Nanobody edits against 7,8-dihydroneopterin aldolase

A methionine on one helix of 7,8-dihydroneopterin aldolase, a folate-pathway enzyme here from Pseudomonadota, lies beneath the hydrophobic CDR2 loop of the starting nanobody. All structures and binding outcomes below are a model's predictions, and none comes from an experiment.

Target sequence: MQKSNLTPLKLANAAKSLRHVFVNDLIIDGHIGIYDHEKEKAQKIKISVDLAVEESEHPLQDDINNVLCYEAIVNNIETMVHSGHIHLVETLAENIAQMNLQDARVATVRVRVEKLEAFSNTASVGVEIERSRKL

Starting nanobody: EVQLVESGGGLVQPGGSLTLSCAASGFEEKVPYDAWYRQAPGKKRELVAGIFVIGFTFYADSVKGRFTISRDNAKNSVYLQMNSLRAEDTAVYYCAARGFYSTRSGGKYYWGQGTLVTVSS

Here is the predicted structure of the unmutated complex.
């Protein structure tokens, strides 16, 4: 599947440069759904996150402290899924979006959450949302 | 040694309030995630509230609007303000912390010993 035609994230401010930061196709086993059989058995969930991130006005200087940490993003998503708290893909997507917007450098986030095992005749079903920082 | 120590549990009347505290020590770096869980007799341990080091919080539906989780990074402490307590809130409350996957902790959960909250007339 070619991803070259992804819908661009909306730019928030022409006076600031934005960088696209992403996590594609993170696959996690999680308990998602409201039915008893879904609560008792983990299923494969695929999560993608796209961030529009404000660039520093200073050169990066090859310094990890000046860039958004991908490991933290992945770790936080895994923690949220494995908390046992969230049963709807819509709720999971919203929580992931709001969590990433806590970083002031993140202007916009798009989250896609897919259930890979919901129907035998589909590759996936799920939701995709986009949220922006309120000015 | 990593240690999480809870305090603030006790007996309280329905409608009352309590504040739980969790002091963390022994972590090599700031932990990315802290949470409160609870376990009533004969039930599974359940998440009550979580807070990420970046400030994001979330709550179980049963406590939303009544409980508030917060964190004091200078003291390495996490708090749970519990208001409008109900009999159903009676449980042992556990503080939990999870490290980053790439650290010595390996994304492992650490648990306190628990503090009892009893909501009874």
């Amino acid at each position: 599947m070619q991803k070259s035609n992804l819908t661009p994230l909306k730019l928030a401010n022409a006076a600031k440069s934005l960088r696209h930061v992403f996590v594609n196709d993170l696959i996690i086993d999680g308990h998602i759904g409201i039915y008893d059989h879904e609560k008792e058995k983990a299923q494969k969930i695929k999560i993608s996150v796209d961030l529009a991130v404000e660039e520093s006005e200073h050169p990066l200087q090859d310094d990890i402290n000046n860039v958004l940490c991908y490991e933290a993003i992945v770790n936080n998503i895994e923690t949220m899924v494995h908390s046992g708290h969230i049963h709807l893909v819509e709720t999971l997507a919203e929580n992931i979006a709001q969590m990433n917007l806590q970083d002031a450098r993140v202007a916009t986030v798009r989250v896609r959450v897919e259930k890979l095992e919901a129907f035998s005749n589909t590759a996936s079903v799920g939701v995709e949302i986009e949220r922006s920082r309120k000015l | 040694e990593v240690q999480l120590v809870e305090s603030g549990g006790g007996l309280v009347q329905p409608g009352g309030s309590l504040t739980l505290s969790c002091a963390a020590s022994g972590f090599e770096e700031k932990v990315p995630y802290d949470a409160w869980y609870r376990q009533a007799p004969g039930k599974k341990r359940e998440l009550v509230a979580g807070i990420f080091v970046i400030g994001f919080t979330f709550y179980a539906d049963s406590v939303k609007g009544r409980f508030t989780i917060s964190r004091d990074n200078a003291k390495n402490s996490v708090y749970l303000q519990m208001n409008s307590l109900r009999a159903e809130d009676t449980a042992v409350y556990y503080c939990a912390a999870r490290g980053f996957y790439s650290t010595r902790s390996g994304g492992k959960y650490y648990w306190g010993q628990g503090t009892l909250v009893t909501v009874s007339s």

Numbering runs sequentially along each chain, not by an antibody scheme. The methionine is target M99, covered by binder F52, I54 and F56. Each step edits the incumbent, the best binder so far, and edits carry forward only where stated.

1. F52→L shrinks a CDR2 residue that rests against target N76, T79 and M99. Predicted affinity falls. The model cannot place this variant with confidence, so lost packing is only a plausible explanation.

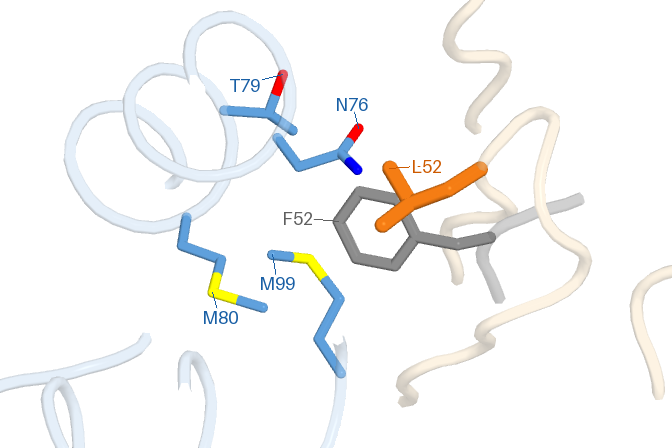
F52→L near target N76, T79, M80 and M99, with the old side chain gray, the new one orange and target residues blue. Dashes in these pictures mark polar contacts in a single prediction; the discussion ignores those that don't recur across predictions.

2. P32→Q replaces a CDR1 proline that grazes target N75 and N76, while S105→R changes a CDR3 residue with no lasting contact. The pair comes out ahead in the prediction and is kept. Q32 hydrogen-bonds to both asparagines, and the binder's F100 backbone gains a hydrogen bond to target N75. R105 finds no steady partner, so the glutamine's amide is the likelier cause, though it is not tested alone.

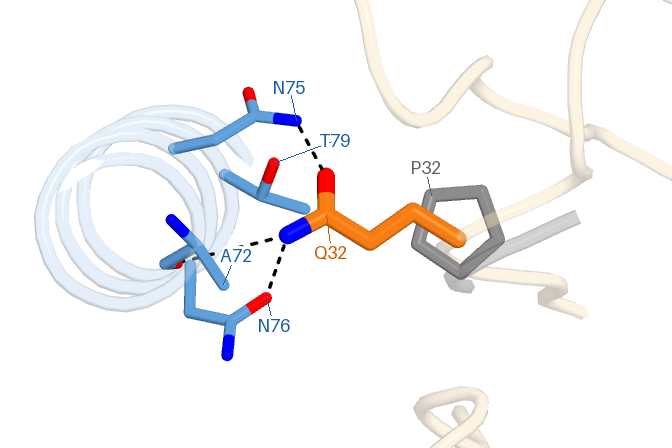
P32→Q beside target A72, N75, N76 and T79.

3. F58→L alters a CDR2 residue lying against target S83. The variant is more likely to bind, by the model, and becomes the incumbent. L58 meets target M80 instead, probably a better partner for a hydrophobic side chain than serine.

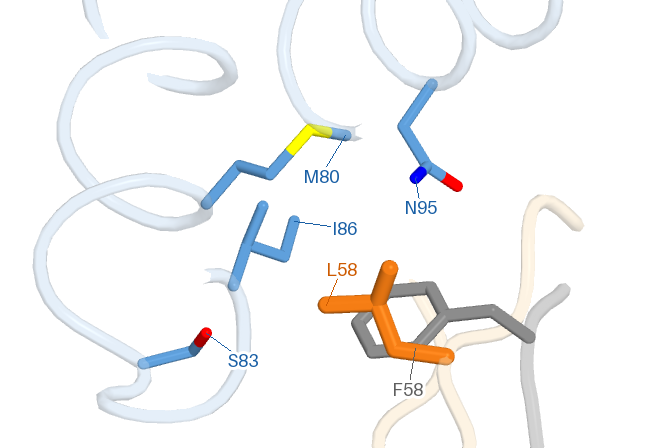
F58→L among target M80, S83, I86 and N95.

4. G55→Y in CDR2 and Y109→E in CDR3 change residues that brush target Q102 and T79, respectively. Predicted affinity drops. Y55 adds bulk without closer contact, and E109 has no steady partner. Binder F100 gains packing against target N75, but binder R98 loses its hydrogen bond to target T79, which may contribute to the decline.

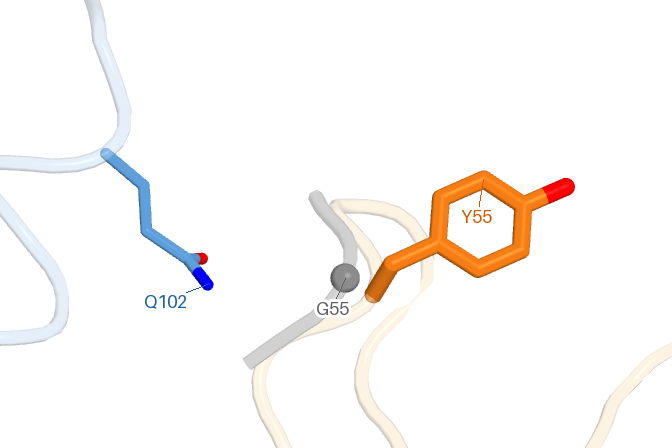
G55→Y next to target Q102.

5. E28→T, R98→I and T103→R come together. In CDR1, E28 has no stable contact; in CDR3, R98 hydrogen-bonds to target T79 and T103 to target N75. Predicted affinity is about unchanged. I98 lies against target T79, R103 skims target E71, and binder F100 settles onto target N75. New packing may offset the lost hydrogen bonds.

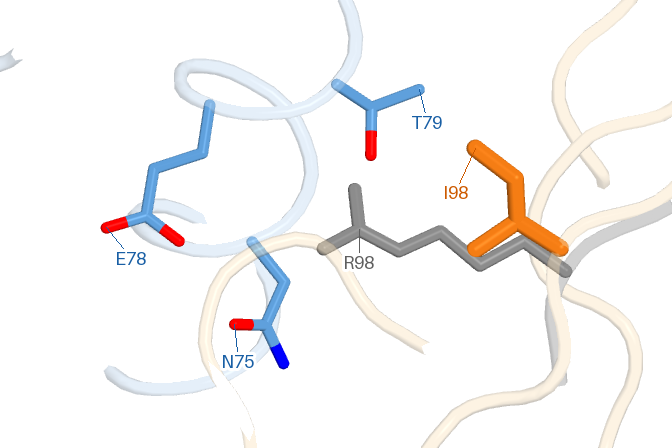
R98→I with target N75, E78 and T79.

6. G107→W puts a large ring at a CDR3 position with no regular target contact. The variant draws roughly level in the prediction. W107 leans on target N75 and hydrogen-bonds to target E78, yet these added contacts bring no clear benefit.

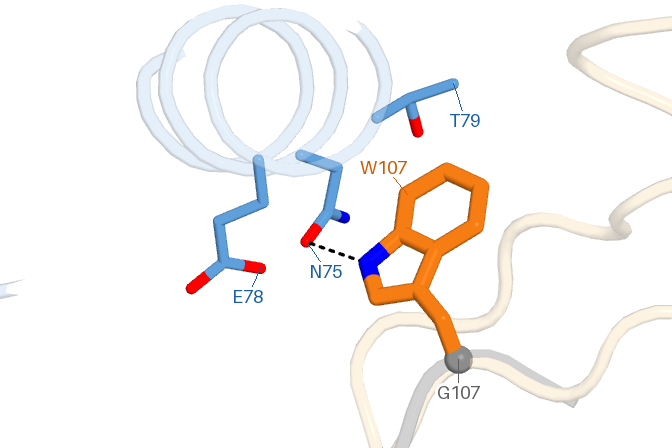
G107→W near target N75, E78 and T79.

7. F52→I is combined with G107→W and Y109→D. F52 covers target N76, T79, M80 and M99, G107 has no partner, and Y109 grazes target T79. The combination comes out behind in the prediction. W107 reaches target T79 and H82, but I52 misses target M99 and D109 is unengaged. Hydrogen bonds from binder Y37 to the target S83 backbone and from binder R98 to target T79 disappear. Any of these losses could matter.

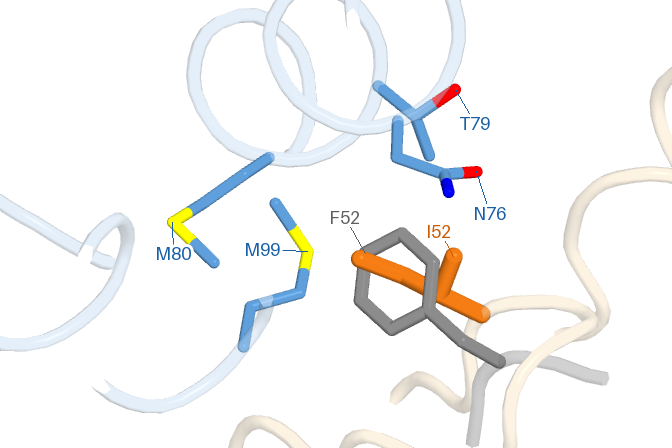
F52→I facing target N76, T79, M80 and M99.

8. R98→L, alone, replaces the arginine that hydrogen-bonds to target T79. By the model, this design is less likely to bind. Leucine touches the threonine but cannot bond to its hydroxyl. That suggests the polar contact is useful, and that isoleucine's shape or the accompanying edits compensate in step 5.

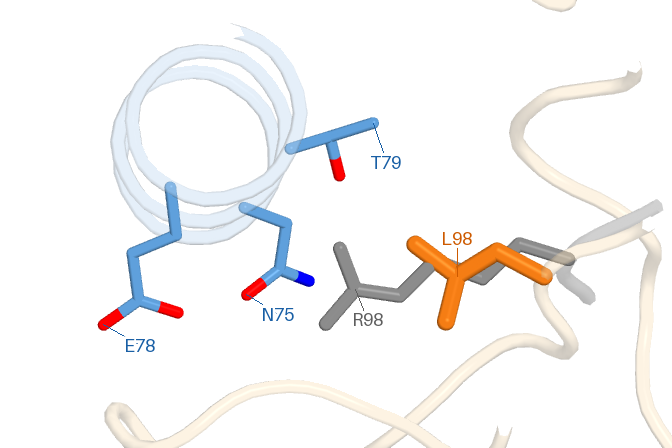
R98→L beside target N75, E78 and T79.

9. V53→N changes a CDR2 residue without a steady contact, and Y109→D removes a light touch on target T79. The prediction hardly moves. Neither new side chain engages the target. Binder Q32 gains a hydrogen bond to target T79 and binder T103 meets target E78, to no evident advantage.

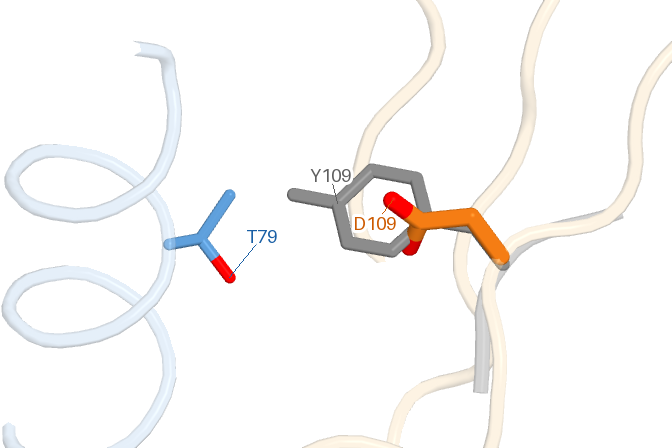
Y109→D near target T79.

10. F52→I and Y109→D are joined by K108→Y in CDR3. F52 spans target N76, T79, M80 and M99, Y109 skims target T79, and K108 has no consistent partner. Predicted affinity falls sharply. No reliable pose emerges, so contacts cannot explain the loss or divide it among the edits.

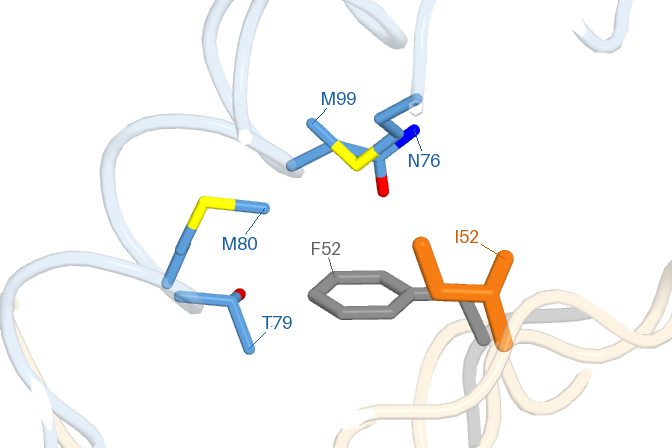
F52→I, with the variant laid onto the earlier design's pose, by target N76, T79, M80 and M99.

11. I54→H and F56→Y make CDR2 more polar. I54 touches target M99, while F56 nestles among target M80, N95, Q98, M99 and Q102, its backbone hydrogen-bonding to the last. The pair comes out far behind in the prediction. The pose shifts: H54 lies against target Q102, Y56 hydrogen-bonds to target N95, and binder L47 leaves target H85. Binder R98 picks up target N75 and N76. The methionine patch probably prefers nonpolar partners, though neither edit is isolated.

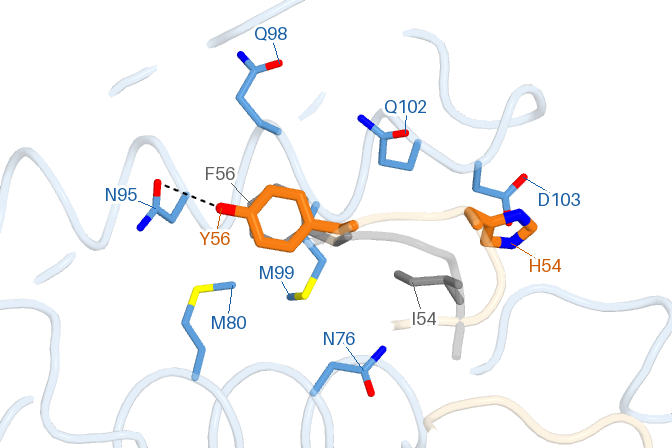
I54→H and F56→Y amid target M80, N95, Q98, M99 and Q102.

12. F56→L, L58→K and Y59→S all fall in CDR2. F56 occupies the patch just described, L58 contacts target M80, and the Y59 backbone hydrogen-bonds to target H85. The model finds binding much less likely. In a different pose, L56 only grazes target M80 and N95, K58 rests on target S83, and S59 holds nothing steadily. A smaller side chain and a new charge plausibly strip hydrophobic cover from the methionines.

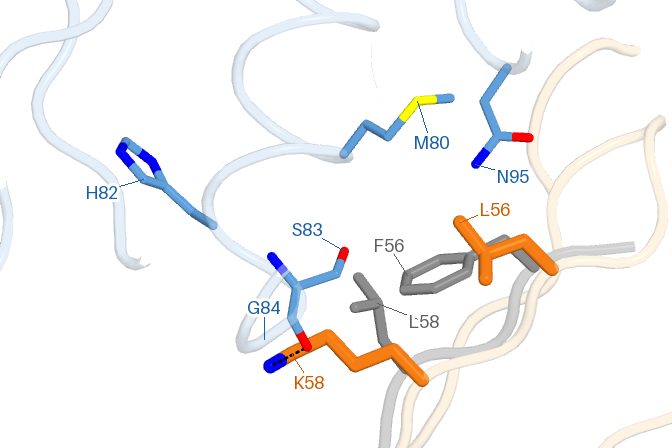
F56→L and L58→K, with the old binder laid onto the new pose, near target M80, S83 and N95.

13. S102→T, G107→W and Y109→D alter CDR3. Of the old residues, only Y109 reaches the target, lightly, at T79. Predicted affinity rises, and all three edits are kept. W107 lies against target H82, while binder R98 adds a hydrogen bond to that histidine and packs against both it and target T79. T102 and D109 make no lasting contact. Enclosing the histidine may explain the gain, which seems to need the combination, since G107→W alone is neutral.

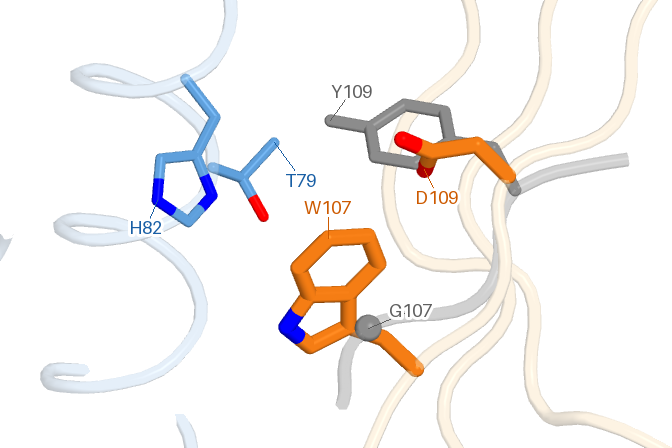
G107→W and Y109→D with target T79 and H82.

14. F52→I now stands alone, replacing the ring that covers target N76, T79, M80 and M99. Predicted affinity falls steeply. I52 keeps the other contacts but loses target M99. Binder R98 also lets go of target T79, and the binder's F56 backbone loses its bond to target Q102, although binder I54 gains target N76. The ring's reach apparently helps seat the surrounding interface.

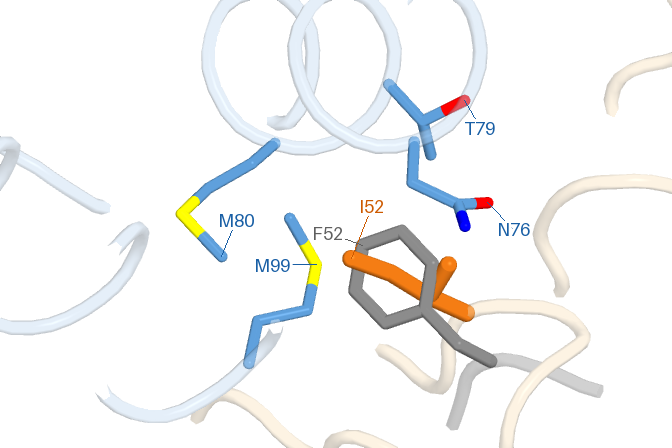
F52→I against target N76, T79, M80 and M99.

15. F52→I is accompanied by R98→I and F100→L. F52 has the same partners as before, R98 bonds to target T79 and H82, and F100 rests on target N75. This design lands far behind in the prediction. I52 retains only target T79 and M80, I98 touches target H82 without bonding, and L100 still meets target N75. The backbone bond to target Q102 is lost again. Fresh packing by binder Y33, I54 and W107 seems unable to compensate.

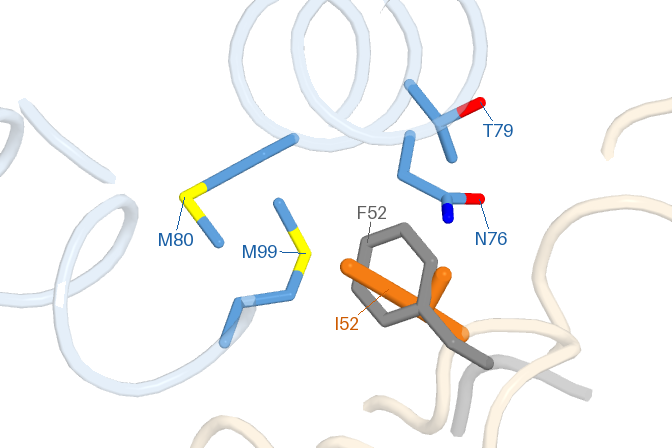
F52→I alongside target N76, T79, M80 and M99.

16. G55→S changes the glycine brushing target Q102, and R98→S shortens the arginine bonded to target T79 and H82. Binding is far less likely, by the model. S55 still only skims its neighbor, and S98 scarcely reaches target H82. The backbone bond to target Q102 passes from binder F56 to I54. Losing arginine's reach is a likely cause, but losing glycine's flexibility may also count.

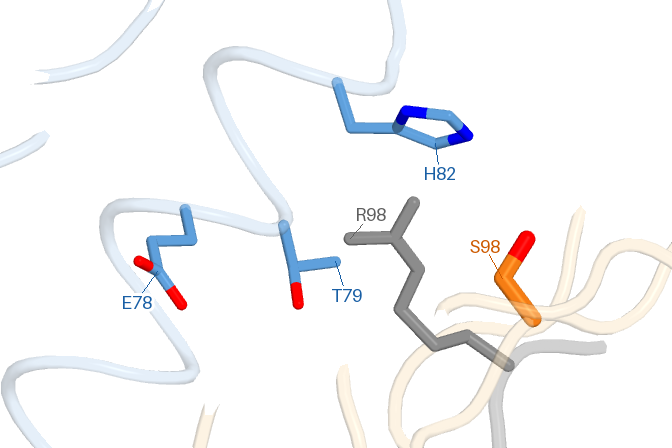
R98→S near target E78, T79 and H82.

The best design is the incumbent from step 13, far ahead of the start in the prediction and with a confidently modelled interface. It carries P32→Q, F58→L, S102→T, S105→R, G107→W and Y109→D.

Final nanobody: EVQLVESGGGLVQPGGSLTLSCAASGFEEKVQYDAWYRQAPGKKRELVAGIFVIGFTLYADSVKGRFTISRDNAKNSVYLQMNSLRAEDTAVYYCAARGFYTTRRGWKDYWGQGTLVTVSS

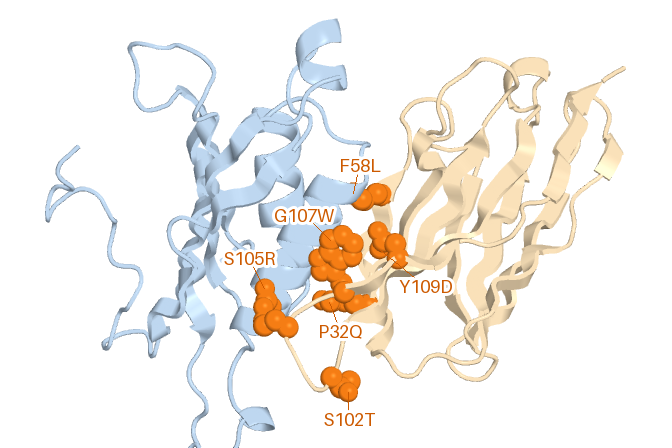
The whole final complex, with the target pale blue, the binder pale orange and side chains that differ from the start as orange spheres.

The predictions favor a hydrophobic CDR2 over target M80 and M99: phenylalanine at binder positions 52 and 56, isoleucine at 54 and leucine at 58. Single edits support the choices at 52 and 58, whereas those at 54 and 56 rest on combined edits.

Around this core they favor long polar side chains, with binder Q32 bonding to target N76 and binder R98 to target T79 and H82. Binder W107 also covers that histidine, but is favored only in combination. The final model further pairs binder F100 with target N75, binder R105 with target E71 in a salt bridge, and framework Y37 and L47 with target S83 and H85, though none of these is tested alone.

The predictions argue against aliphatic replacements at binder position 52, against shrinking position 56 or adding polarity over the methionines, and generally against trading the arginine at 98 for a shorter side chain.